# A nanobody against a helix-and-strand surface of a short-chain dehydrogenase/reductase

One glutamate stood out on the target, a short-chain dehydrogenase/reductase from the Terrabacteria group: it projected from a helix and was the site's only salt-bridge partner for the starting nanobody. All structures here were computed, and whether a mutation helped or hurt binding was a prediction that no measurement confirmed.

Target sequence, possibly one domain of the protein: MTKTILITGTSSGLGKGTARLFAHEGWNVVATMRRPEEERDLVQLPNVLVTRLDVQDRVSIVSAIEAAIARFERIDAVFKVVRRQ

Starting nanobody: QVQLVESGGGLVQAGGSLRLSCAASGRTFSLDEMGWFRQAPGKEREFVAAIRLSDGSTYYADSVKGRFTISRDNAKNTVYLQMNSLKPEDTAVYYCAAGQTGSPSPYRNQYAYWGQGTQVTVSS

Predicted starting complex, target first:
């Protein structure tokens, strides 16, 4: 059964790289970010769902989880990528 | 959860018209875009049209431009597909889809929610 990972902060850098790596390794990936409408690369990958998640917006967190379950039926791992500021 | 229910499919002669509806229910406030895909027997599901719910921007596959129109009624959480000048090649199961990316996409992978489909058959 294909495993699913949800990754935060996937619009660039480490998060985007991690999403690509897991997708290449055969996982289903929920690639989350604040502005998913700007994402051009990850949307083309099979088994990658790009969706909005803003950690300051509880509705977006719930919506991302629900979309992940609707698309892939399960979440097996969560990887939180946080930029330092 | 979001549920999508399509209606309006049926049998129509070539050159005719049909109007499909897709009603969304549940946590619909999270939806950013809705659209239509179709699947003919033995073929992959293909993009038809999508609409951004916030501003009504529309996107069409080249094969349906000028013949099909997608529209929305946000008060009813419903989108419509008006199909005119139908051809036998339009025969397929039509699926409603909904997503949360904020940018309607031809890539089916980006739609998390799907309806059960409605059959459209265009006879010559």
């Amino acid at each position: 059964m294909t495993k699913t990972i949800l990754i935060t902060g996937t619009s660039s850098g480490l998060g985007k790289g991690t999403a690509r790596l897991f997708a290449h390794e055969g996982w289903n990936v929920v690639a989350t970010m604040r502005r998913p409408e700007e994402e051009r690369d990850l949307v083309q990958l099979p088994n990658v769902l790009v969706t909005r998640l803003d950690v300051q917006d509880r509705v977006s967190i719930v919506s991302a989880i629900e979309a992940a379950i609707a698309r892939f039926e399960r979440i097996d791992a969560v990887f939180k990528v946080v930029r330092r500021q | 959860q979001v549920q999508l229910v399509e209606s309006g499919g049926g049998l129509v002669q070539a050159g005719g018209s049909l109007r499909l509806s897709c009603a969304a229910s549940g946590r619909t406030f999270s939806l950013d875009e809705m659209g239509w895909f179709r699947q003919a027997p033995g073929k992959e599901r293909e993009f038809v049209a999508a609409i951004r719910l916030s501003d009504g921007s529309t996107y069409y596959a080249d094969s349906v431009k000028g013949r099909f129109t997608i529209s929305r009624d946000n008060a009813k959480n419903t989108v419509y597909l008006q199909m005119n000048s139908l051809k036998p090649e339009d025969t397929a199961v039509y699926y409603c889809a909904a997503g949360q990316t904020g940018s309607p996409s031809p890539y089916r992978n980006q739609y998390a929610y799907w309806g059960q489909g409605t059959q459209v058959t265009v006879s010559s």

Residues are numbered sequentially along each chain, without an antibody numbering scheme. The glutamate, target E66, paired with R27 in the nanobody's CDR1, but CDR3 supplied most of the interface. Its Q100 hydrogen-bonded to target T51, its Q110 to the backbone of target V43, V48 and V50, and its A112 and Y113 lay against the helix at target A67 and A70. Each variant was compared with the parent sequence, meaning the best design up to that point.

## CDR2 and the surface around target A67

R52S, in the nanobody's CDR2, came out ahead in the prediction and became the parent sequence. Neither arginine nor serine kept steady contact with the target, so any benefit was presumably indirect. In CDR3, T101 gained contact with target P36, and N109 met target V43 and formed a main-chain hydrogen bond with target V50. Meanwhile S103 left target E37, Y107 left target Q44, and Q110 lost its bond to target V48.

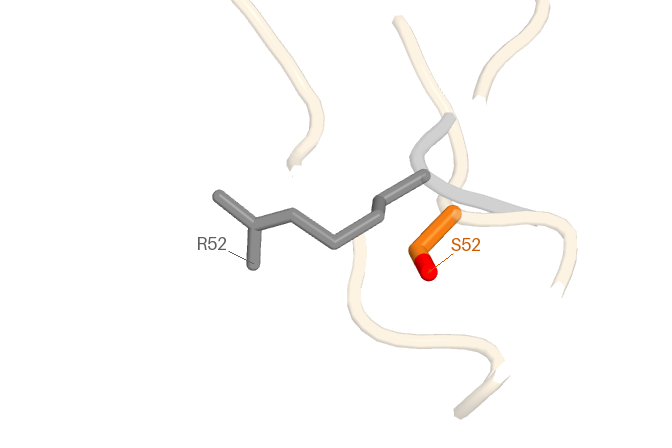
R52S, with the old side chain gray and the new one orange; target residues, blue in these close-ups, are too distant to be drawn here. These views use one predicted model apiece and draw its polar contacts as dashes; the text goes by what most predictions agree on, which may be fewer bonds.

Y111L, in CDR3, was predicted to be severely damaging. The tyrosine had only grazed target L49 and R71, yet with leucine the nanobody could not be placed reliably. Such slight contacts did not explain the loss; the ring may have supported the loop's own shape.

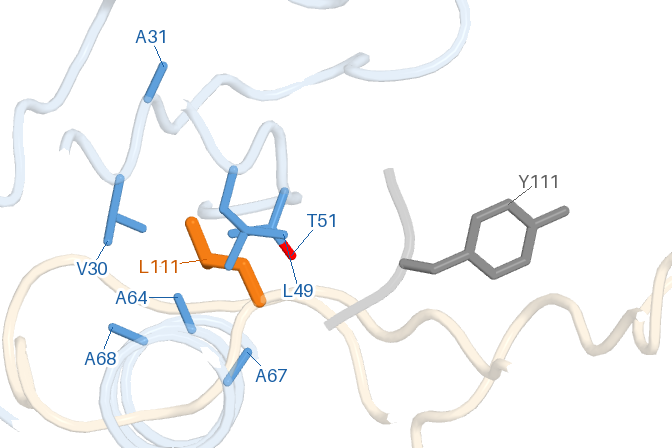
Y111L laid onto the parent's pose, near target L49, T51, A64 and A67.

Next door, A112S fell behind in the prediction. The alanine methyl had rested against target L49 and A67. Serine stayed by A67 and hydrogen-bonded to its backbone, but lost L49, while the nanobody's Y113 lost its own bond to A67 and other CDR3 contacts shifted. A hydroxyl seemed a poor exchange for a methyl on this nonpolar patch.

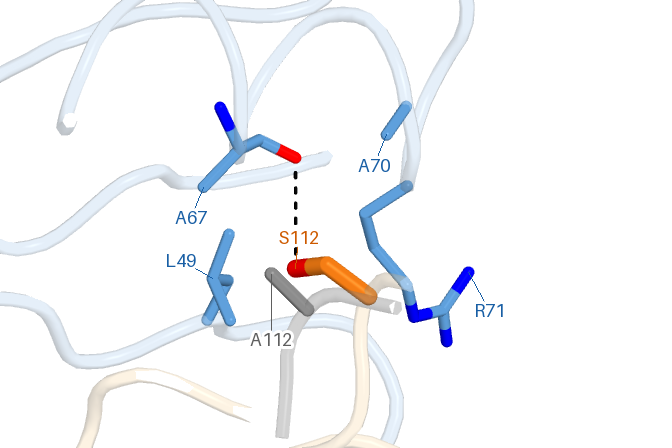
A112S beside target L49, A67, A70 and R71.

Q100L, earlier in CDR3, was predicted to be damaging. Glutamine had lain against target S63 and hydrogen-bonded to target T51. Leucine kept the first contact but had no polar group for the second, and the nanobody's Y113 also came away from target A67. The missing amide was the likely cause.

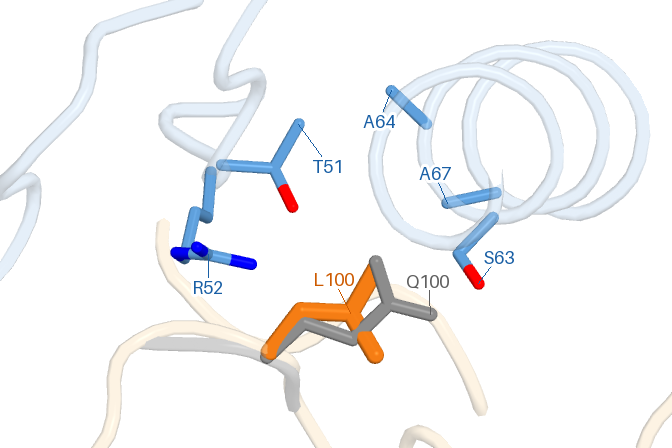
Q100L among target T51, R52, S63, A64 and A67.

## The stretch from target V43 to V50

In CDR3, N109T came out behind in the prediction. Asparagine had nestled against target V43 and V48, hydrogen-bonded to the backbone of target L45 and V48, and paired main chain to main chain with target V50. Threonine instead bonded to the backbone of V43 and touched V43 and P46 on the target. Its hydroxyl was apparently an incomplete substitute for an amide, which can both donate and accept through separate atoms.

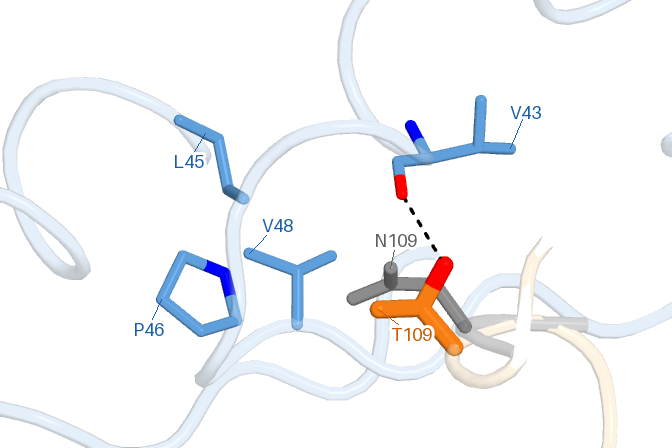
N109T beside target V43, L45, P46 and V48.

The prediction put N109L far behind the parent sequence. No dependable binding arrangement emerged. Leucine is close to asparagine in size but cannot form side-chain hydrogen bonds, which suggested that the target's exposed backbone needed a polar partner despite the surrounding valines.

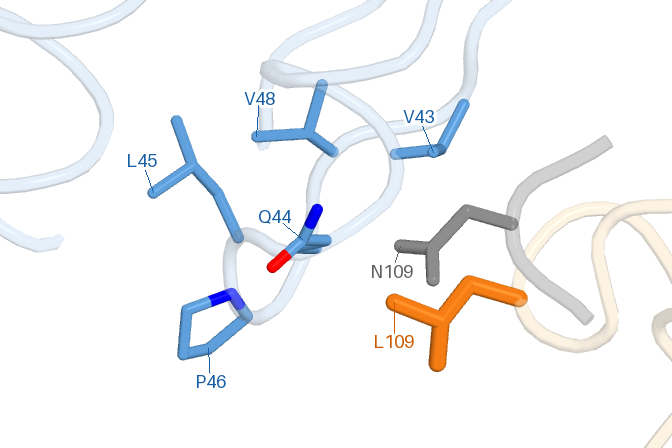
N109L with target V43, Q44, L45, P46 and V48.

Y107E, two residues earlier in the loop, was predicted to be damaging. Glutamate lay against target V43 just as tyrosine had, and the nanobody's T101 even gained a bond to the backbone of target V50. The contacts offered no clear explanation, although a charge beside valine may have been costly.

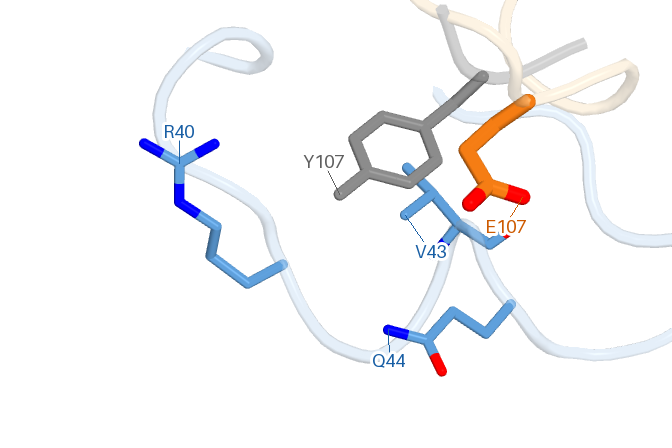
Y107E near target R40, V43 and Q44.

N109I came out far behind in the prediction. As with leucine, the complex had no reliable placement. Isoleucine branches like threonine but lacks its hydroxyl, so the series suggested an order: amide first, hydroxyl second, hydrocarbon last.

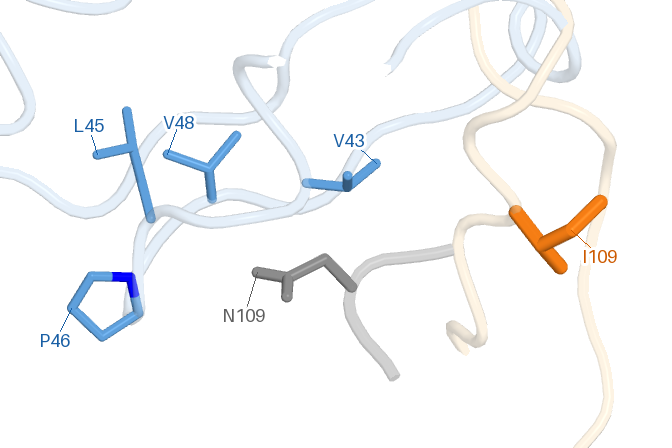
N109I laid onto the parent's pose, beside target V43, L45, P46 and V48.

Y107P was predicted to be advantageous and joined R52S in the parent sequence. Proline merely brushed target V43 and Q44, giving up tyrosine's firmer contact with V43. Elsewhere, the nanobody's R27 gained target V62, Q100 gained target A67, and N109 exchanged target V43 and its V50 bond for target P46; T101 left target P36. Since glutamate had kept the V43 contact and still lost ground, loop shape may have mattered more here than direct contact, with proline restricting the backbone favorably.

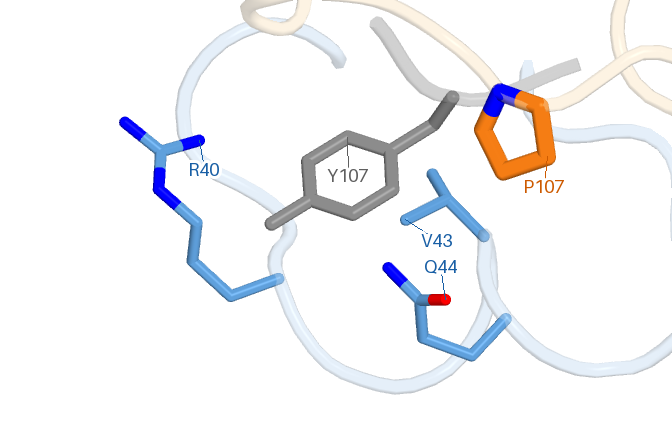
Y107P near target R40, V43 and Q44.

## The E66 helix and the neighboring strands

At the end of CDR3, Y113F was predicted to be tolerated, with no clear change, and was not carried forward. Phenylalanine lost the hydrogen bond to the backbone of target A67 but still covered A67 and A70 and added target E66. The backbone of the nanobody's V2 also bonded to E66, while Q100 left A67. The tyrosine hydroxyl appeared dispensable so long as the ring remained.

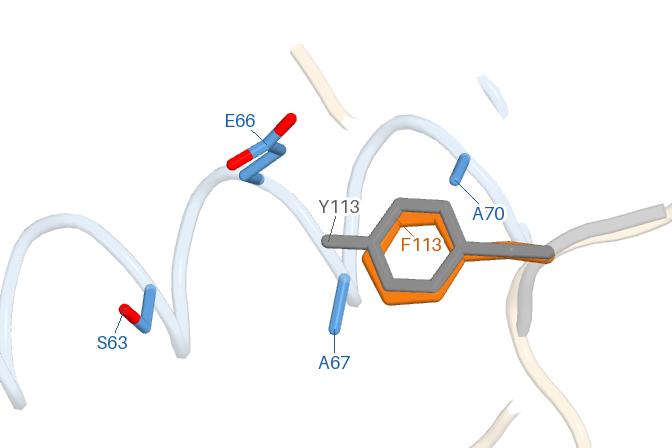
Y113F against target S63, E66, A67 and A70.

T101D, in CDR3, was predicted to be strongly damaging. Threonine had shared a main-chain hydrogen bond with target E37, whereas the aspartate variant could not be positioned with confidence. A carboxylate was probably ill suited to a spot next to that glutamate and the nonpolar target residues P36, V43 and V50.

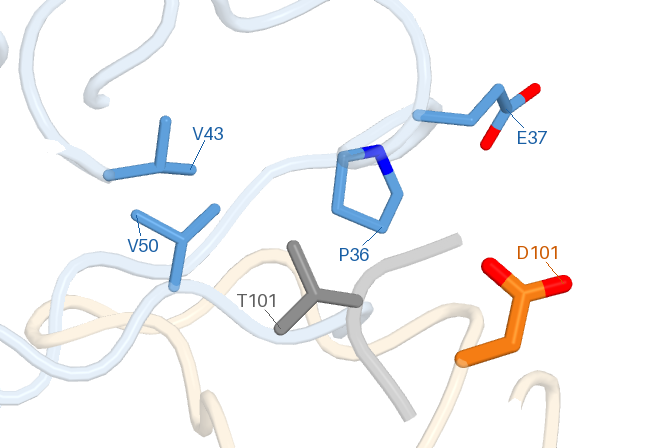
T101D laid onto the parent's pose, among target P36, E37, V43 and V50.

Q100M finished far behind in the prediction. In this parent sequence, glutamine hydrogen-bonded to target T51 and the backbone of target S63, and touched target A67. Methionine reached S63 and A67 but made neither bond, so comparable length and flexibility did not seem to be enough.

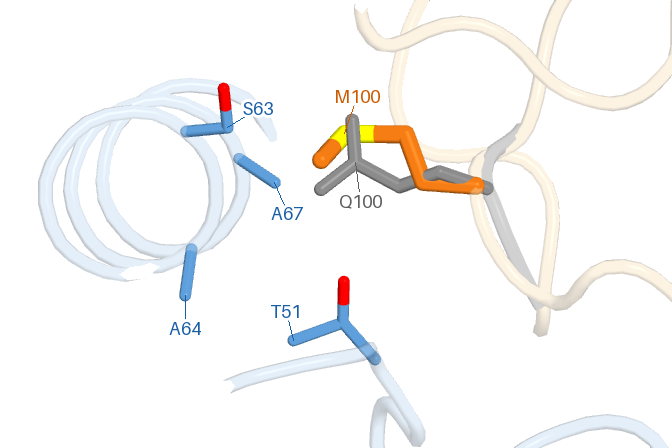
Q100M among target T51, S63, A64 and A67.

In CDR1, R27K came out behind in the prediction. Lysine preserved the salt bridge to target E66 and lay against that residue, but lost arginine's contact with target V62. The broader guanidinium group may have been better at serving both neighbors, which would make charge only part of the requirement.

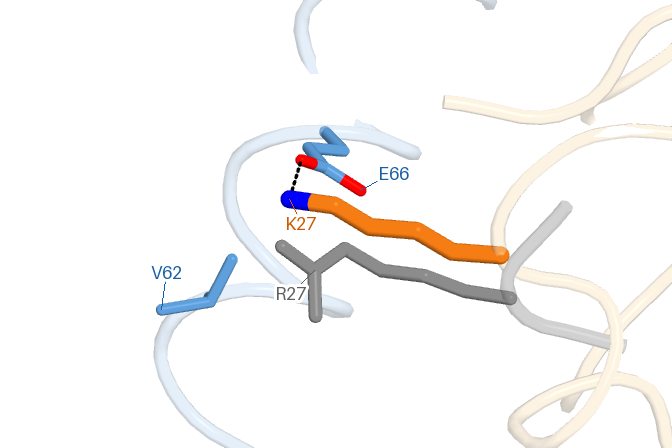
R27K beside target V62 and E66.

Q100S was predicted to be very damaging. Serine made only marginal contact with target P36, T51 and R52, and glutamine's bonds to target T51 and S63 were gone. Although polar, it was probably too short to span the gap between strand and helix.

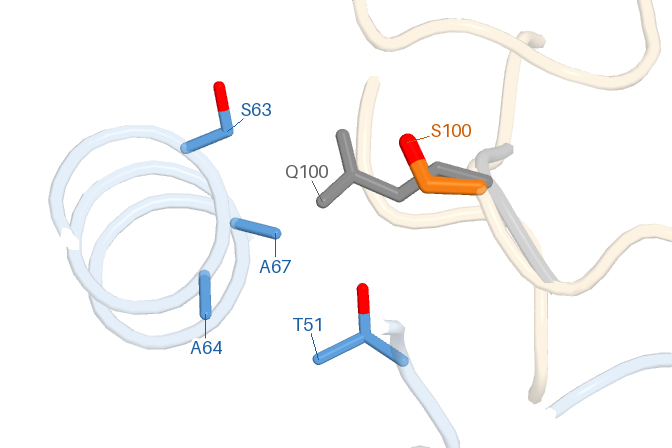
Q100S with target T51, S63, A64 and A67.

Q100L, now tested with Y107P present, came out far behind in the prediction. Leucine only skimmed target P36, T51, R52, S63 and A67, replacing neither hydrogen bond. The larger penalty this time may have reflected glutamine's additional bond to S63 in this parent sequence.

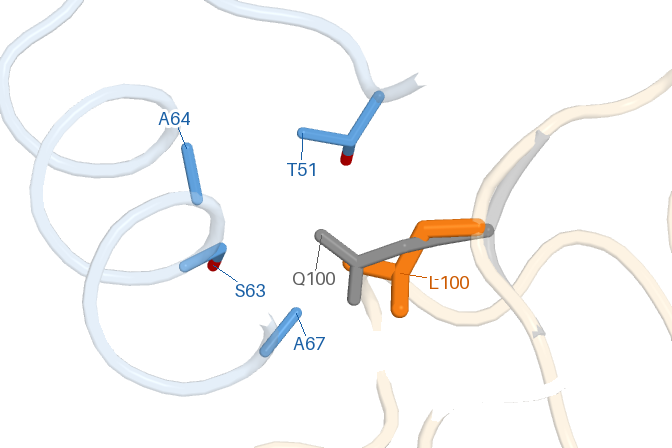
Q100L in the Y107P background, with target T51, S63, A64 and A67.

## The surface from target P36 to T51

T101S was predicted to be tolerated, about level with the parent sequence, which stayed unchanged. Serine lost the steady main-chain bond to target E37 and had only glancing contact with target P36, E37 and V50. Threonine's methyl therefore seemed to contribute little.

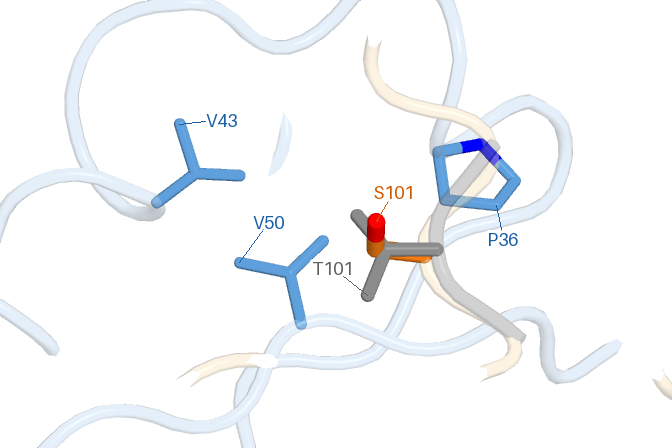
T101S near target P36, V43 and V50.

T101L came out ahead in the prediction and was carried forward. Leucine retained the main-chain bond to target E37 and added side-chain contact with target P36, V43 and V50. This suggested a hydrophobic patch that threonine and serine were too small to cover and that disfavored aspartate's charge.

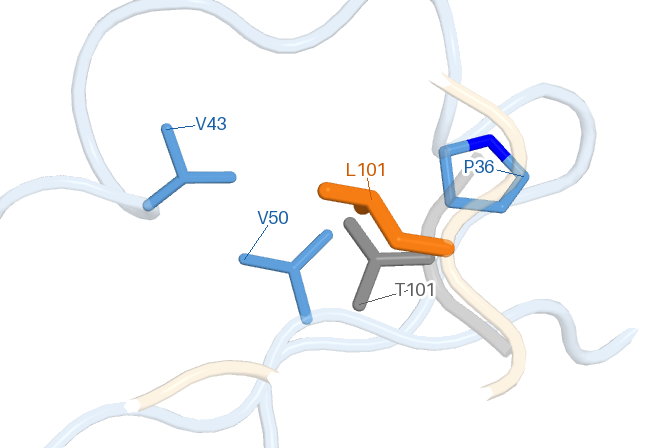
T101L against target P36, V43 and V50.

For Q100E, the predicted damage was severe. Glutamine still hydrogen-bonded to target T51 in the parent sequence, but glutamate yielded no trustworthy complex. The two have nearly the same shape, which pointed to the lost amide donor, the added negative charge, or both.

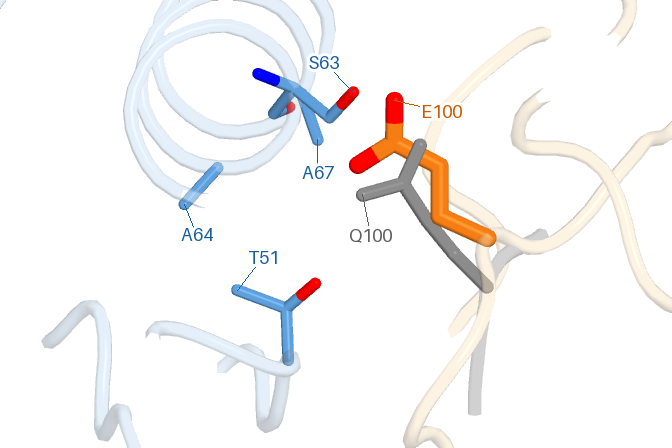
Q100E laid onto the parent's pose, among target T51, S63, A64 and A67.

## The interface as a whole

The best design was R52S/T101L/Y107P, which came out far ahead of the starting nanobody in the prediction and had a confidently modelled interface.

Final nanobody: QVQLVESGGGLVQAGGSLRLSCAASGRTFSLDEMGWFRQAPGKEREFVAAISLSDGSTYYADSVKGRFTISRDNAKNTVYLQMNSLKPEDTAVYYCAAGQLGSPSPPRNQYAYWGQGTQVTVSS

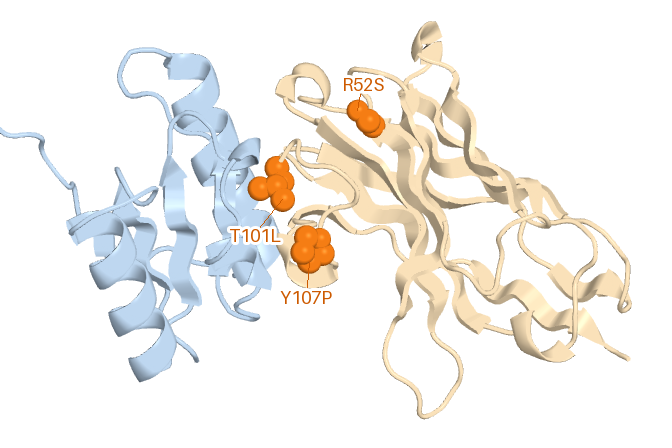
The final complex, with the target pale blue, the nanobody pale orange and the side chains of R52S/T101L/Y107P as orange spheres.

The predictions favored amides where CDR3 met the target's polar groups: glutamine at nanobody position 100 for target T51, and asparagine at 109 for the backbone around target V43 and L45. The nanobody's Q110 also bonded to the target backbone, though it was never varied. Nonpolar surfaces called for leucine at 101 against target P36, V43 and V50, alanine at 112 against target L49 and A67, and either tyrosine or phenylalanine at 113 over target A67 and A70. Arginine was preferred at 27 for target E66 and V62. Serine at 52, proline at 107 and tyrosine at 111 were favored despite little direct contact, possibly through loop shape.

On the nanobody, the predictions argued against acidic residues at 100, 101 and 107, hydrophobic or shorter replacements for the amides at 100 and 109, a hydroxyl at 112, leucine at 111 and lysine at 27.